# A nanobody against a Streptomyces NIPSNAP domain

The starting design was a nanobody of 114 residues, modelled against a helical surface of a NIPSNAP domain-containing protein from an unclassified Streptomyces. The target sequence may represent one domain of that protein.

Target: MITCHLRYEIDPRQVSAFEEYVTGWIPIVNRLGGTHHGCFLPSEGANDIAYALFSFPSLAAYESYREAIRRDAEARGLWQLSEQTGCIRRFDRTFLRPVTGVTGARATA

Starting nanobody: QVQLVESGGGLVQVGGSLRLSCVVSGSSSNLFNMGWYRQAPGKRREMVADIFRYGIIVYAGSVKGRFTISRDNAKKTSYLQMNNVKPEDTGVYYCRLRTYGLYWGQGTQVTVSS

The predicted pose of the binder on its target:
């Protein structure tokens, strides 16, 4: 299991466009073999930093996902949205090993 | 059951115009994230135009300036106005709705003839 952490530097005048962009990736990631963990927009503090997290079973699965999105019509639409609005100034990808067996709130029922 | 029904396809002369419509039934949501996609024989389905939740509109470069997407939430309808059509615009046109799920119409054929 590998987790991709995306840190975005966005244009704070284009938060609505960025919200459309980053949420549009949720169904794309999920249908192409990933698990999307959510999108996080600026709230308090810096007004131009946002995050997204998603995981794949392996780096090989992530590589296959990268090839698939190059040919995906919905992914192309999101890239055009980003390009036309300029909502993303810069981003960083970091690949992380998740800690398993202690994640999140546990279902008690 | 969410259903999307395209209409308005058919034969059109090069340089002509055609208006596609997509009526959505079975949804109580606003028509956020409406799009039009097309597929020519032997090619992948490609985005033609998208209209997003906050009103941002995106076009494929090949149709920008010639096609116009719009929506009418009261009629639960999305439109694609196709002007100055070219032979490469030939294909099956699909409307797509993204709400809580992803929904596709069955498609309408557009054929551009010389």
């Amino acid at each position: 299991m590998i987790t991709c952490h995306l840190r975005y530097e966005i244009d704070p005048r284009q938060v609505s466009a960025f919200e459309e962009y980053v949420t549009g990736w949720i169904p794309i990631v999920n249908r192409l073999g990933g698990t999307h963990h959510g999108c996080f927009l600026p709230s308090e503090g810096a007004n131009d930093i946002a995050y997204a997290l998603f995981s794949f079973p392996s780096l090989a699965a992530y590589e296959s996902y990268r090839e698939a999105i190059r040919r995906d019509a919905e992914a192309r639409g999101l890239w055009q949205l980003s390009e036309q609005t300029g909502c993303i100034r810069r981003f960083d990808r970091t690949f992380l090993r998740p800690v398993t067996g202690v994640t999140g709130a546990r279902a008690t029922a | 059951q969410v259903q999307l029904v395209e209409s308005g396809g058919g034969l059109v002369q090069v340089g002509g115009s055609l208006r596609l419509s997509c009526v959505v039934s079975g949804s109580s949501s606003n028509l956020f994230n409406m799009g039009w996609y097309r597929q020519a024989p032997g090619k992948r389905r490609e985005m033609v135009a998208d209209i997003f939740r906050y009103g941002i509109i995106v076009y494929a470069g090949s149709v920008k300036g010639r096609f116009t997407i719009s929506r009418d939430n009261a009629k639960k309808t999305s439109y694609l106005q196709m002007n100055n059509v070219k032979p490469e615009d030939t294909g099956v046109y699909y409307c797509r709705l993204r709400t809580y799920g992803l929904y596709w119409g069955q498609g309408t054929q557009v054929t551009v003839s010389s």

All structures and outcomes here are predictions from a structural model, plausible but never measured. Residues are numbered sequentially along each chain, without an antibody numbering scheme.

In the nanobody's CDR2 loop, F52 lay against target E20, L78 and L81, while R53 and Y54 met the target around E19 and E20. Binder I56 touched target A17 and L81, and binder V58 touched target Q80 and L81. From CDR3, R98 and L102 reached target E74. In the framework, Y37 rested on target A73 and E74, and R44 sat near the like-charged target R71.

Each mutant was made from the best design so far, the incumbent, and compared with it.

## 1. F52→E

F52→E brought a predicted loss. The CDR2 phenylalanine had covered target E20, L78 and L81, and the mutant could not be placed with confidence. Glutamate probably suited the site poorly, offering the leucines less nonpolar surface and putting a negative charge beside another.

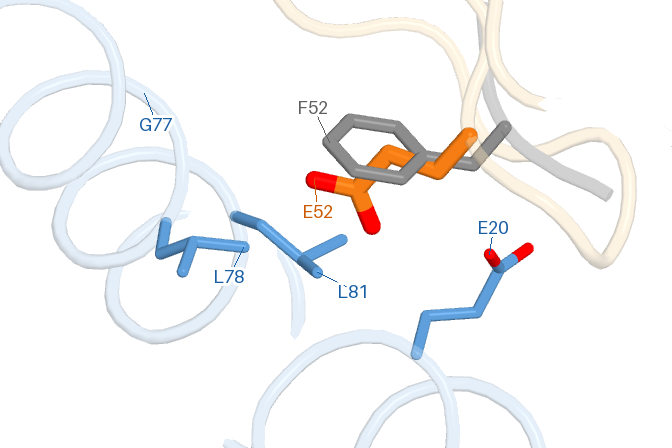
F52→E laid onto the earlier pose near target E20, L78 and L81, with the old side chain gray, the new one orange and target residues blue. The close-ups each come from a single predicted structure, whose polar contacts are dashed; some don't hold up in repeat predictions, and the text doesn't count them.

## 2. F52→N/R53→A

The calculation disfavored F52→N/R53→A, and no reliable pose emerged. The pair removed both the ring on the target's leucines and the arginine that had formed a salt bridge with target E19. Either removal could have been responsible.

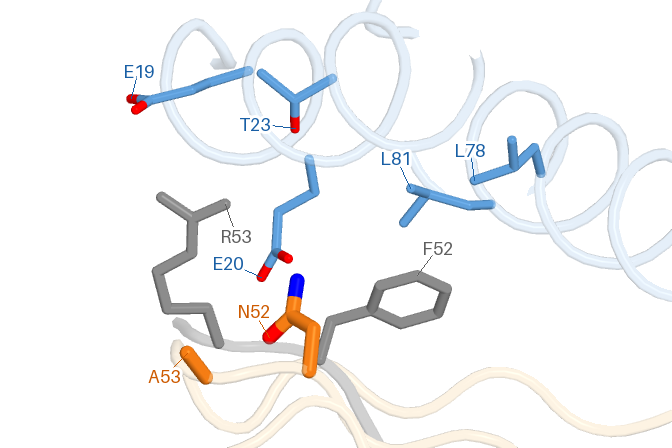
F52→N/R53→A laid onto the earlier pose, with target E19, E20, L78 and L81.

## 3. F52→D/Y54→R

With F52→D/Y54→R, computed binding went down. Binder Y54 had rested on target S16, E19 and E20, where an arginine might complement the acids, but aspartate at 52 brought charge to a largely nonpolar site. The pose was uncertain, and the two effects could not be separated.

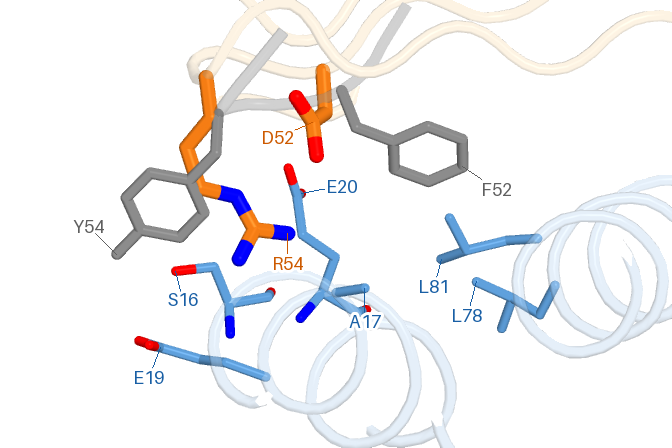
F52→D/Y54→R laid onto the earlier pose, with target S16, E19, E20, L78 and L81.

## 4. Y54→L

Y54→L left the ranking about level. Leucine gave up the tyrosine's contact with target E19, but still touched target S16 and E20 and kept the backbone hydrogen bond to E20. The aromatic ring therefore seemed dispensable. The starting design remained the incumbent.

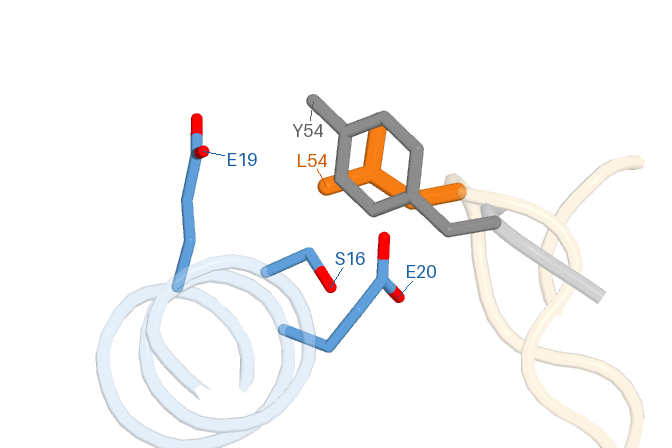
Y54→L beside target S16, E19 and E20.

## 5. Y54→R/R98→H

The mutant Y54→R/R98→H ranked worse. Binder R98 had formed a salt bridge with target E74, which a shorter, mostly neutral histidine would struggle to maintain. With no dependable pose, however, the arginine placed at 54 may equally have contributed.

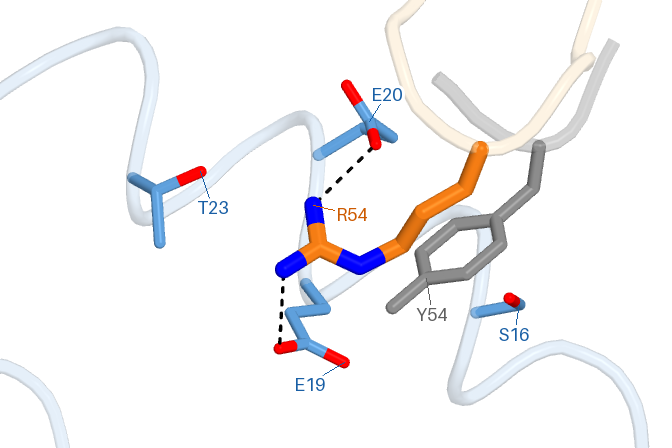
The Y54→R change beside target S16, E19, E20 and T23.

## 6. Y54→V

Y54→V produced a large predicted gain and became the incumbent. Valine kept the contact with target S16 and the backbone hydrogen bond to E20, and now touched target A17 instead of packing on the glutamates. Since leucine had made little difference, the compact, branched shape probably mattered more than nonpolar character alone.

The surroundings adjusted too. Binder F52 moved from target L78 to G77, I56 left target A17, and Y37 gained a hydrogen bond to target E74. The improvement came even though binder R53 lost its salt bridge with target E19 and binder D50 approached the like-charged target E74.

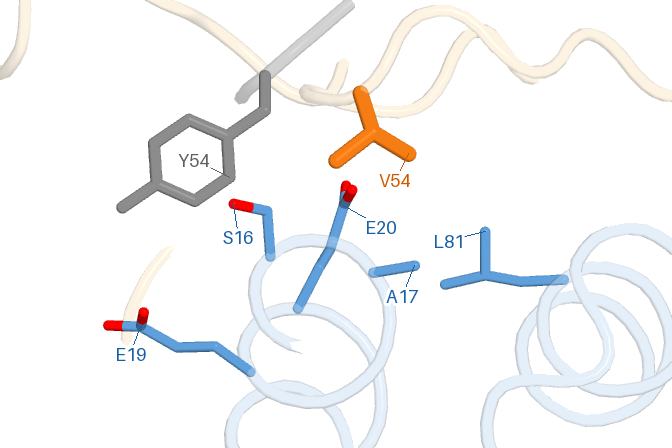
Y54→V among target S16, A17, E19, E20 and L81.

## 7. R53→L/R96→L

Computed binding fell sharply with R53→L/R96→L, which had no confident placement. In the incumbent, R53 made a backbone hydrogen bond to target E20, and R96 in CDR3 formed a salt bridge with target E74. Stripping positive charge from beside these acids was a plausible cause, though neither change was tested alone.

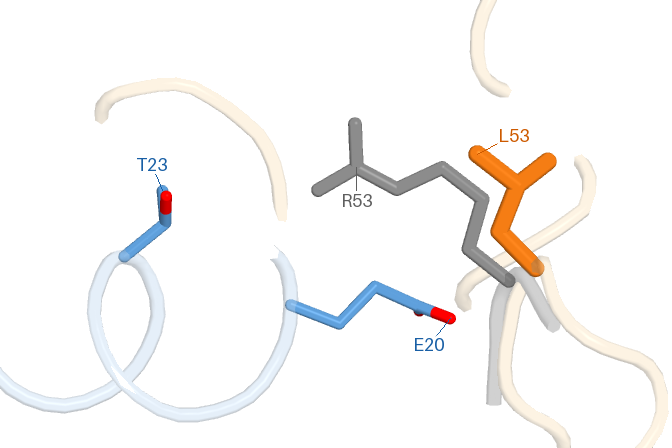
The R53→L change beside target E20 and T23.

## 8. F52→L/Y100→W

F52→L/Y100→W was strongly disfavored by the calculation. Binder F52 had lain on target E20, G77 and L81, and Y100 in CDR3 on target T23. Leucine may have underfilled the first site or tryptophan crowded the second, but the pose was too uncertain to tell.

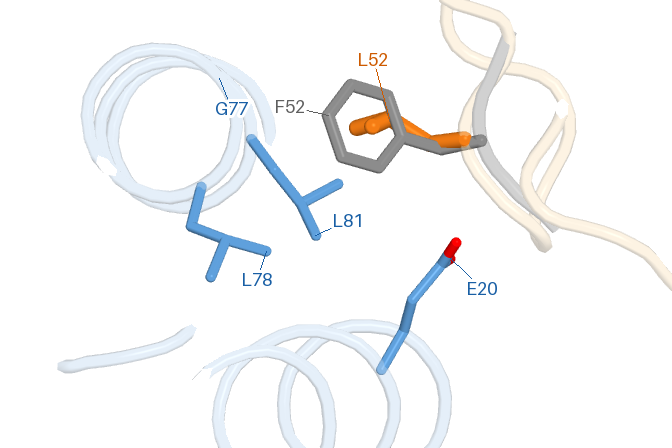
The F52→L change laid onto the earlier pose, with target E20, G77, L78 and L81.

## 9. N33→R

The modelled interface deteriorated with N33→R. This CDR1 asparagine had hydrogen-bonded to target E20. Arginine made a backbone hydrogen bond to E20 and reached target E74, yet formed no salt bridge. The nanobody shifted, bringing its F32 onto target E19 and E20 and drawing its Y37 off target A73. The long side chain may have been hard to accommodate in the original pose.

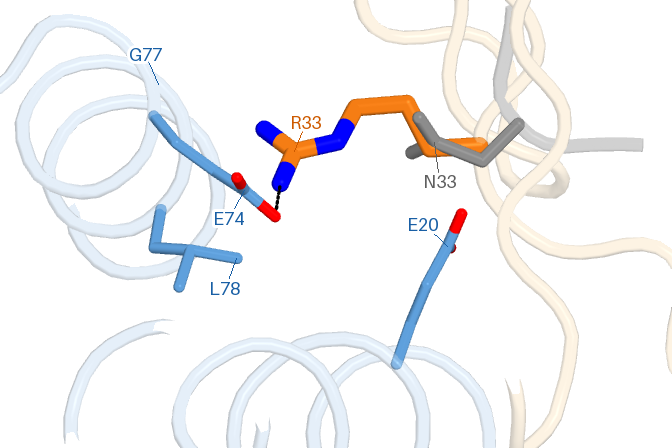
N33→R among target E20, E74, G77 and L78.

## 10. N33→F

A large predicted loss followed N33→F, and the model found no trustworthy pose. Phenylalanine could not replace the asparagine's side-chain hydrogen bonding near target E20 and needed much more room. Together with the arginine result, this suggested limited space at binder position 33.

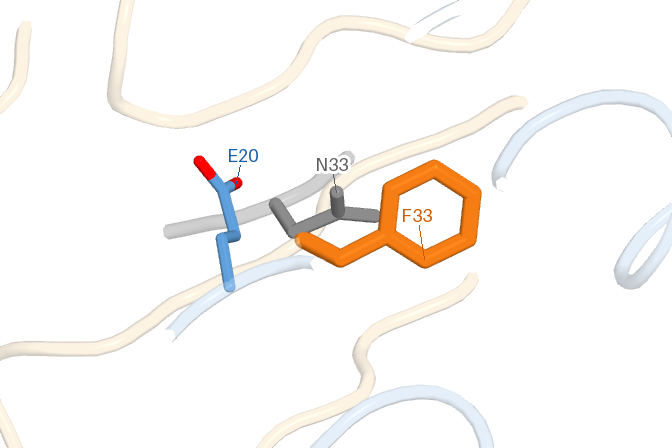
N33→F beside target E20.

## 11. L102→R

L102→R made no appreciable difference to computed binding. The CDR3 leucine had touched target P27 and E74. Arginine kept the P27 contact and formed a salt bridge with E74, but also came against the positive target R31. Binder R98 meanwhile lost its own bridge to that glutamate, so one ion pair seems merely to have replaced another. The change was not kept.

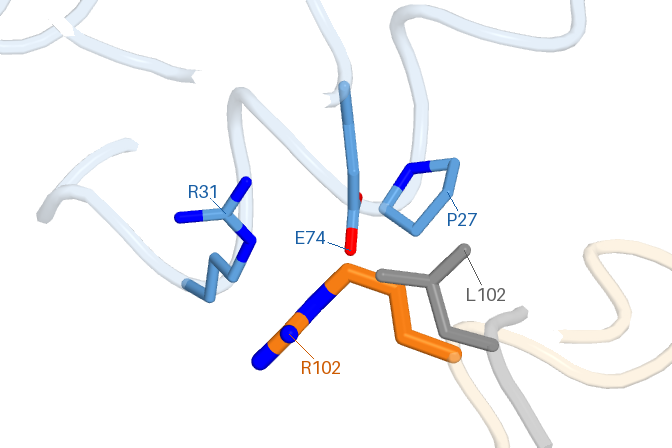
L102→R among target P27, R31 and E74.

## 12. N33→T/F52→I

N33→T/F52→I ranked far worse and yielded no convincing pose. The changes altered two binder residues at target E20, the hydrogen-bonding asparagine and the ring that also covered target G77 and L81. Isoleucine may be a poor substitute for a flat aromatic face, but threonine's share was unknown.

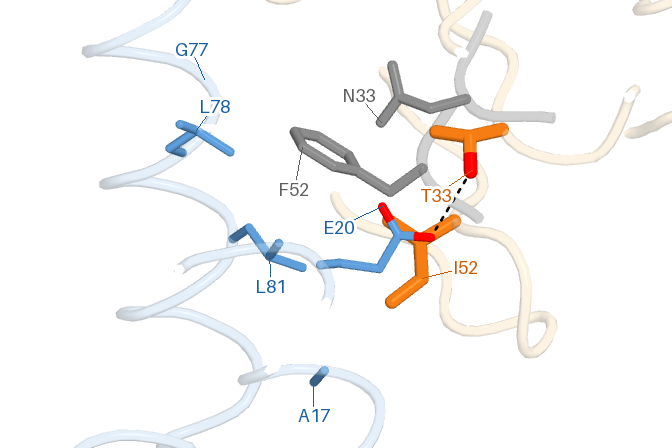
N33→T/F52→I among target A17, E20, G77, L78 and L81.

## 13. R98→V

R98→V lowered computed binding. The salt bridge to target E74 disappeared, and valine only grazed target T23 and G24. The nanobody shifted, so that its F32 met target E19, E20 and T23 while its N33 lost the hydrogen bond to E20. The arginine's charge and reach had apparently helped to hold the pose.

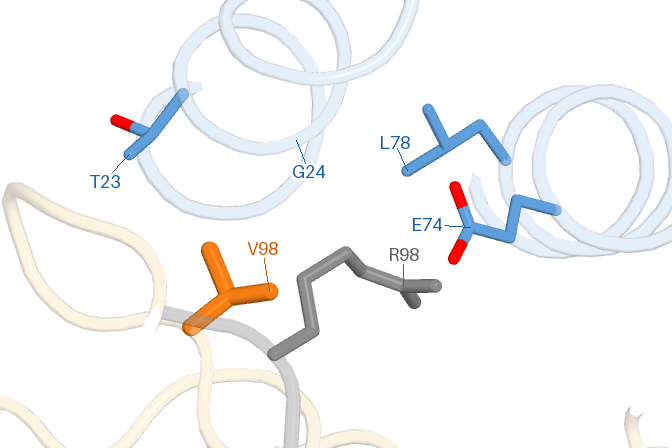
R98→V with target T23, G24, E74 and L78.

## 14. N33→L/Y100→L

The modelled interface improved with N33→L/Y100→L, and both changes passed into the new incumbent. Binder L33 only brushed target E20, giving up the hydrogen bond, while L100 lay on target I26 where tyrosine had touched T23. Binder F32 gained contact with target E20 and T23, F52 regained target L78, and Y37 lost its hold on target A73 and E74.

Better nonpolar packing may have outweighed the lost hydrogen bonds, although neither leucine could be credited individually.

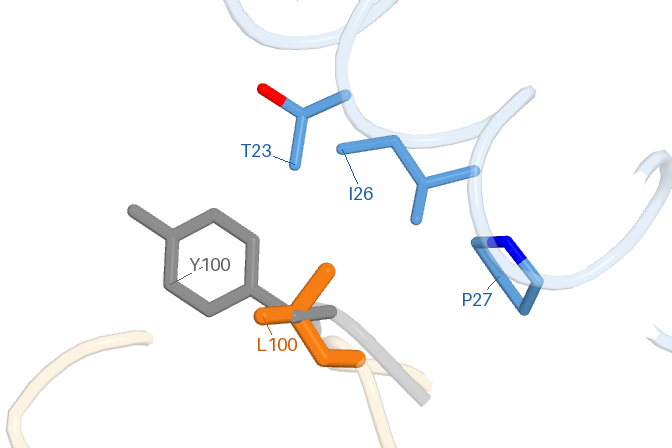
The Y100→L change beside target T23, I26 and P27.

## 15. V54→I/R96→W

V54→I/R96→W caused a steep predicted loss, with no reliable pose. Isoleucine added bulk where valine had fitted against target S16 and A17, and tryptophan removed the charge that paired with target E74. Because leucine had been tolerated at 54 earlier, the lost salt bridge was the likelier cause, though this remained an inference.

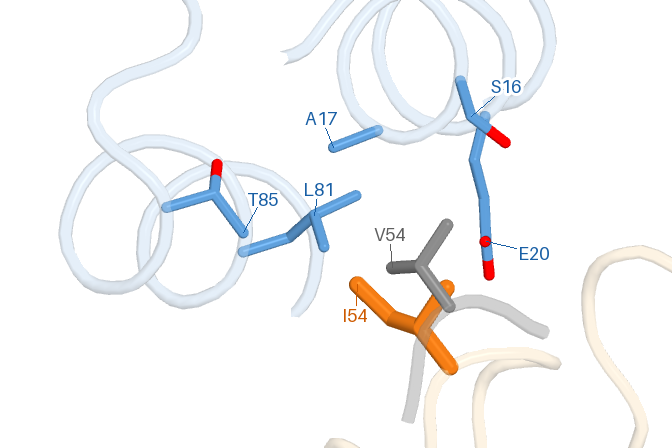
The V54→I change among target S16, A17, E20, L81 and T85.

## 16. I56→V/V58→L

The calculation favored I56→V/V58→L, which became the incumbent. In CDR2, the smaller V56 kept target L81 and Q84 but let go of T85. The longer L58 kept target Q80 and also reached G77, where the absence of a side chain leaves the helix open to close approach. The pair may have distributed bulk better along this helix, but the separate contributions were unresolved.

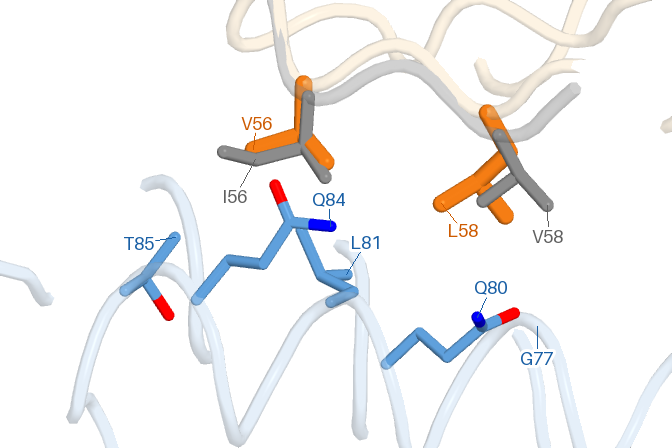
I56→V/V58→L along target G77, Q80, L81, Q84 and T85.

## 17. R98→V

Made in this later incumbent, R98→V ranked far worse. Arginine had touched target P27 and bridged to E74, despite lying near target R31, whereas valine made no lasting contact. Binder F52 lost target G77 and L100 lost target I26. A restored salt bridge from binder R53 to target E19 did not compensate, suggesting that R98 supported packing beyond its own site.

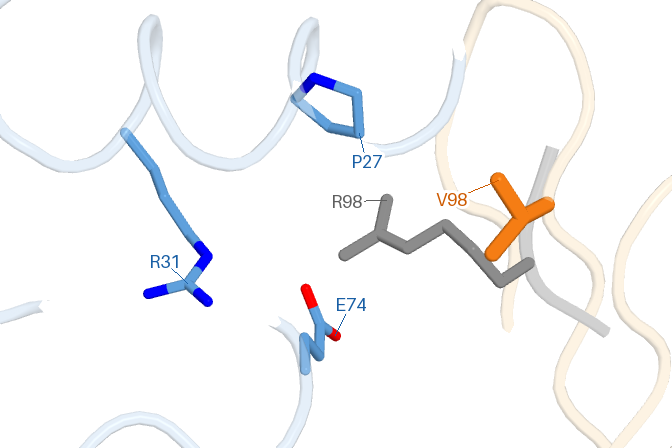
R98→V with target P27, R31 and E74.

## 18. F52→L/V56→P

The modelled interface deteriorated severely with F52→L/V56→P, and the pose became uncertain. The ring had spanned target E20, G77, L78 and L81, and the valine had touched target L81 and Q84. Leucine offered less surface, while proline may have distorted the CDR2 backbone. Either could explain the result.

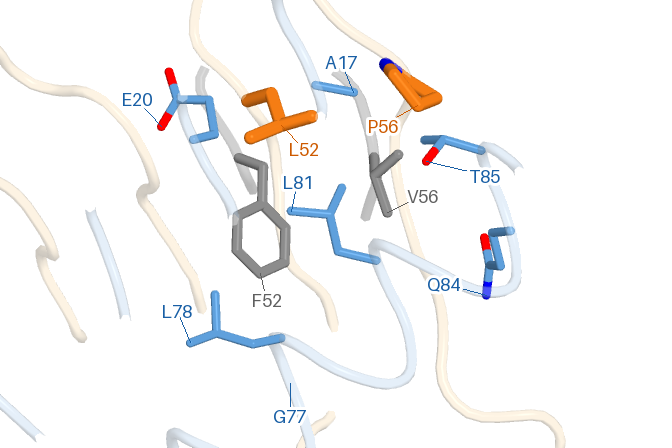
F52→L/V56→P laid onto the earlier pose, with target E20, G77, L78, L81 and Q84.

## The resulting design and the target's preferences

The best design was mutant 16, carrying N33→L/Y54→V/I56→V/V58→L/Y100→L. It ranked far better than the start, and its interface was predicted with confidence.

Final nanobody: QVQLVESGGGLVQVGGSLRLSCVVSGSSSNLFLMGWYRQAPGKRREMVADIFRVGVILYAGSVKGRFTISRDNAKKTSYLQMNNVKPEDTGVYYCRLRTLGLYWGQGTQVTVSS

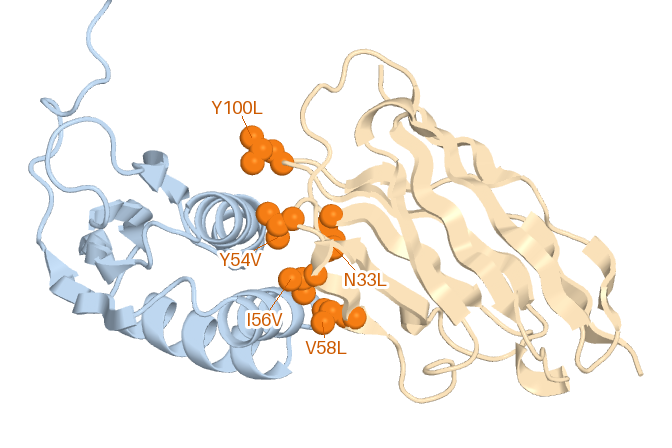
The final complex, with the target pale blue, the binder pale orange and the side chains that differ from the start as orange spheres.

The predictions favored a nonpolar CDR2 surface built around F52, lying across target E20, G77, L78 and L81. Every mutant that replaced this ring lost ground, although only glutamate was tested alone. Beside it, they favored a compact valine at binder position 54 against target S16 and A17, with the backbone hydrogen bonds from 53 and 54 to target E20 preserved. Valine at 56 and leucine at 58 were favored together along the helix bearing target G77 to Q84. So were leucines at 33 and 100, with L100 on target I26 and the neighboring binder F32 on target E20 and T23.

At target E74, the predictions favored positive charge from binder R98 and probably R96, which was only ever changed alongside another residue. A further arginine at 102 added nothing, and the salt bridge to target E19 appeared expendable. The changes to avoid, by these calculations, were an acid in place of F52, a side chain as large as arginine or phenylalanine at 33, and removal of the arginine at 98.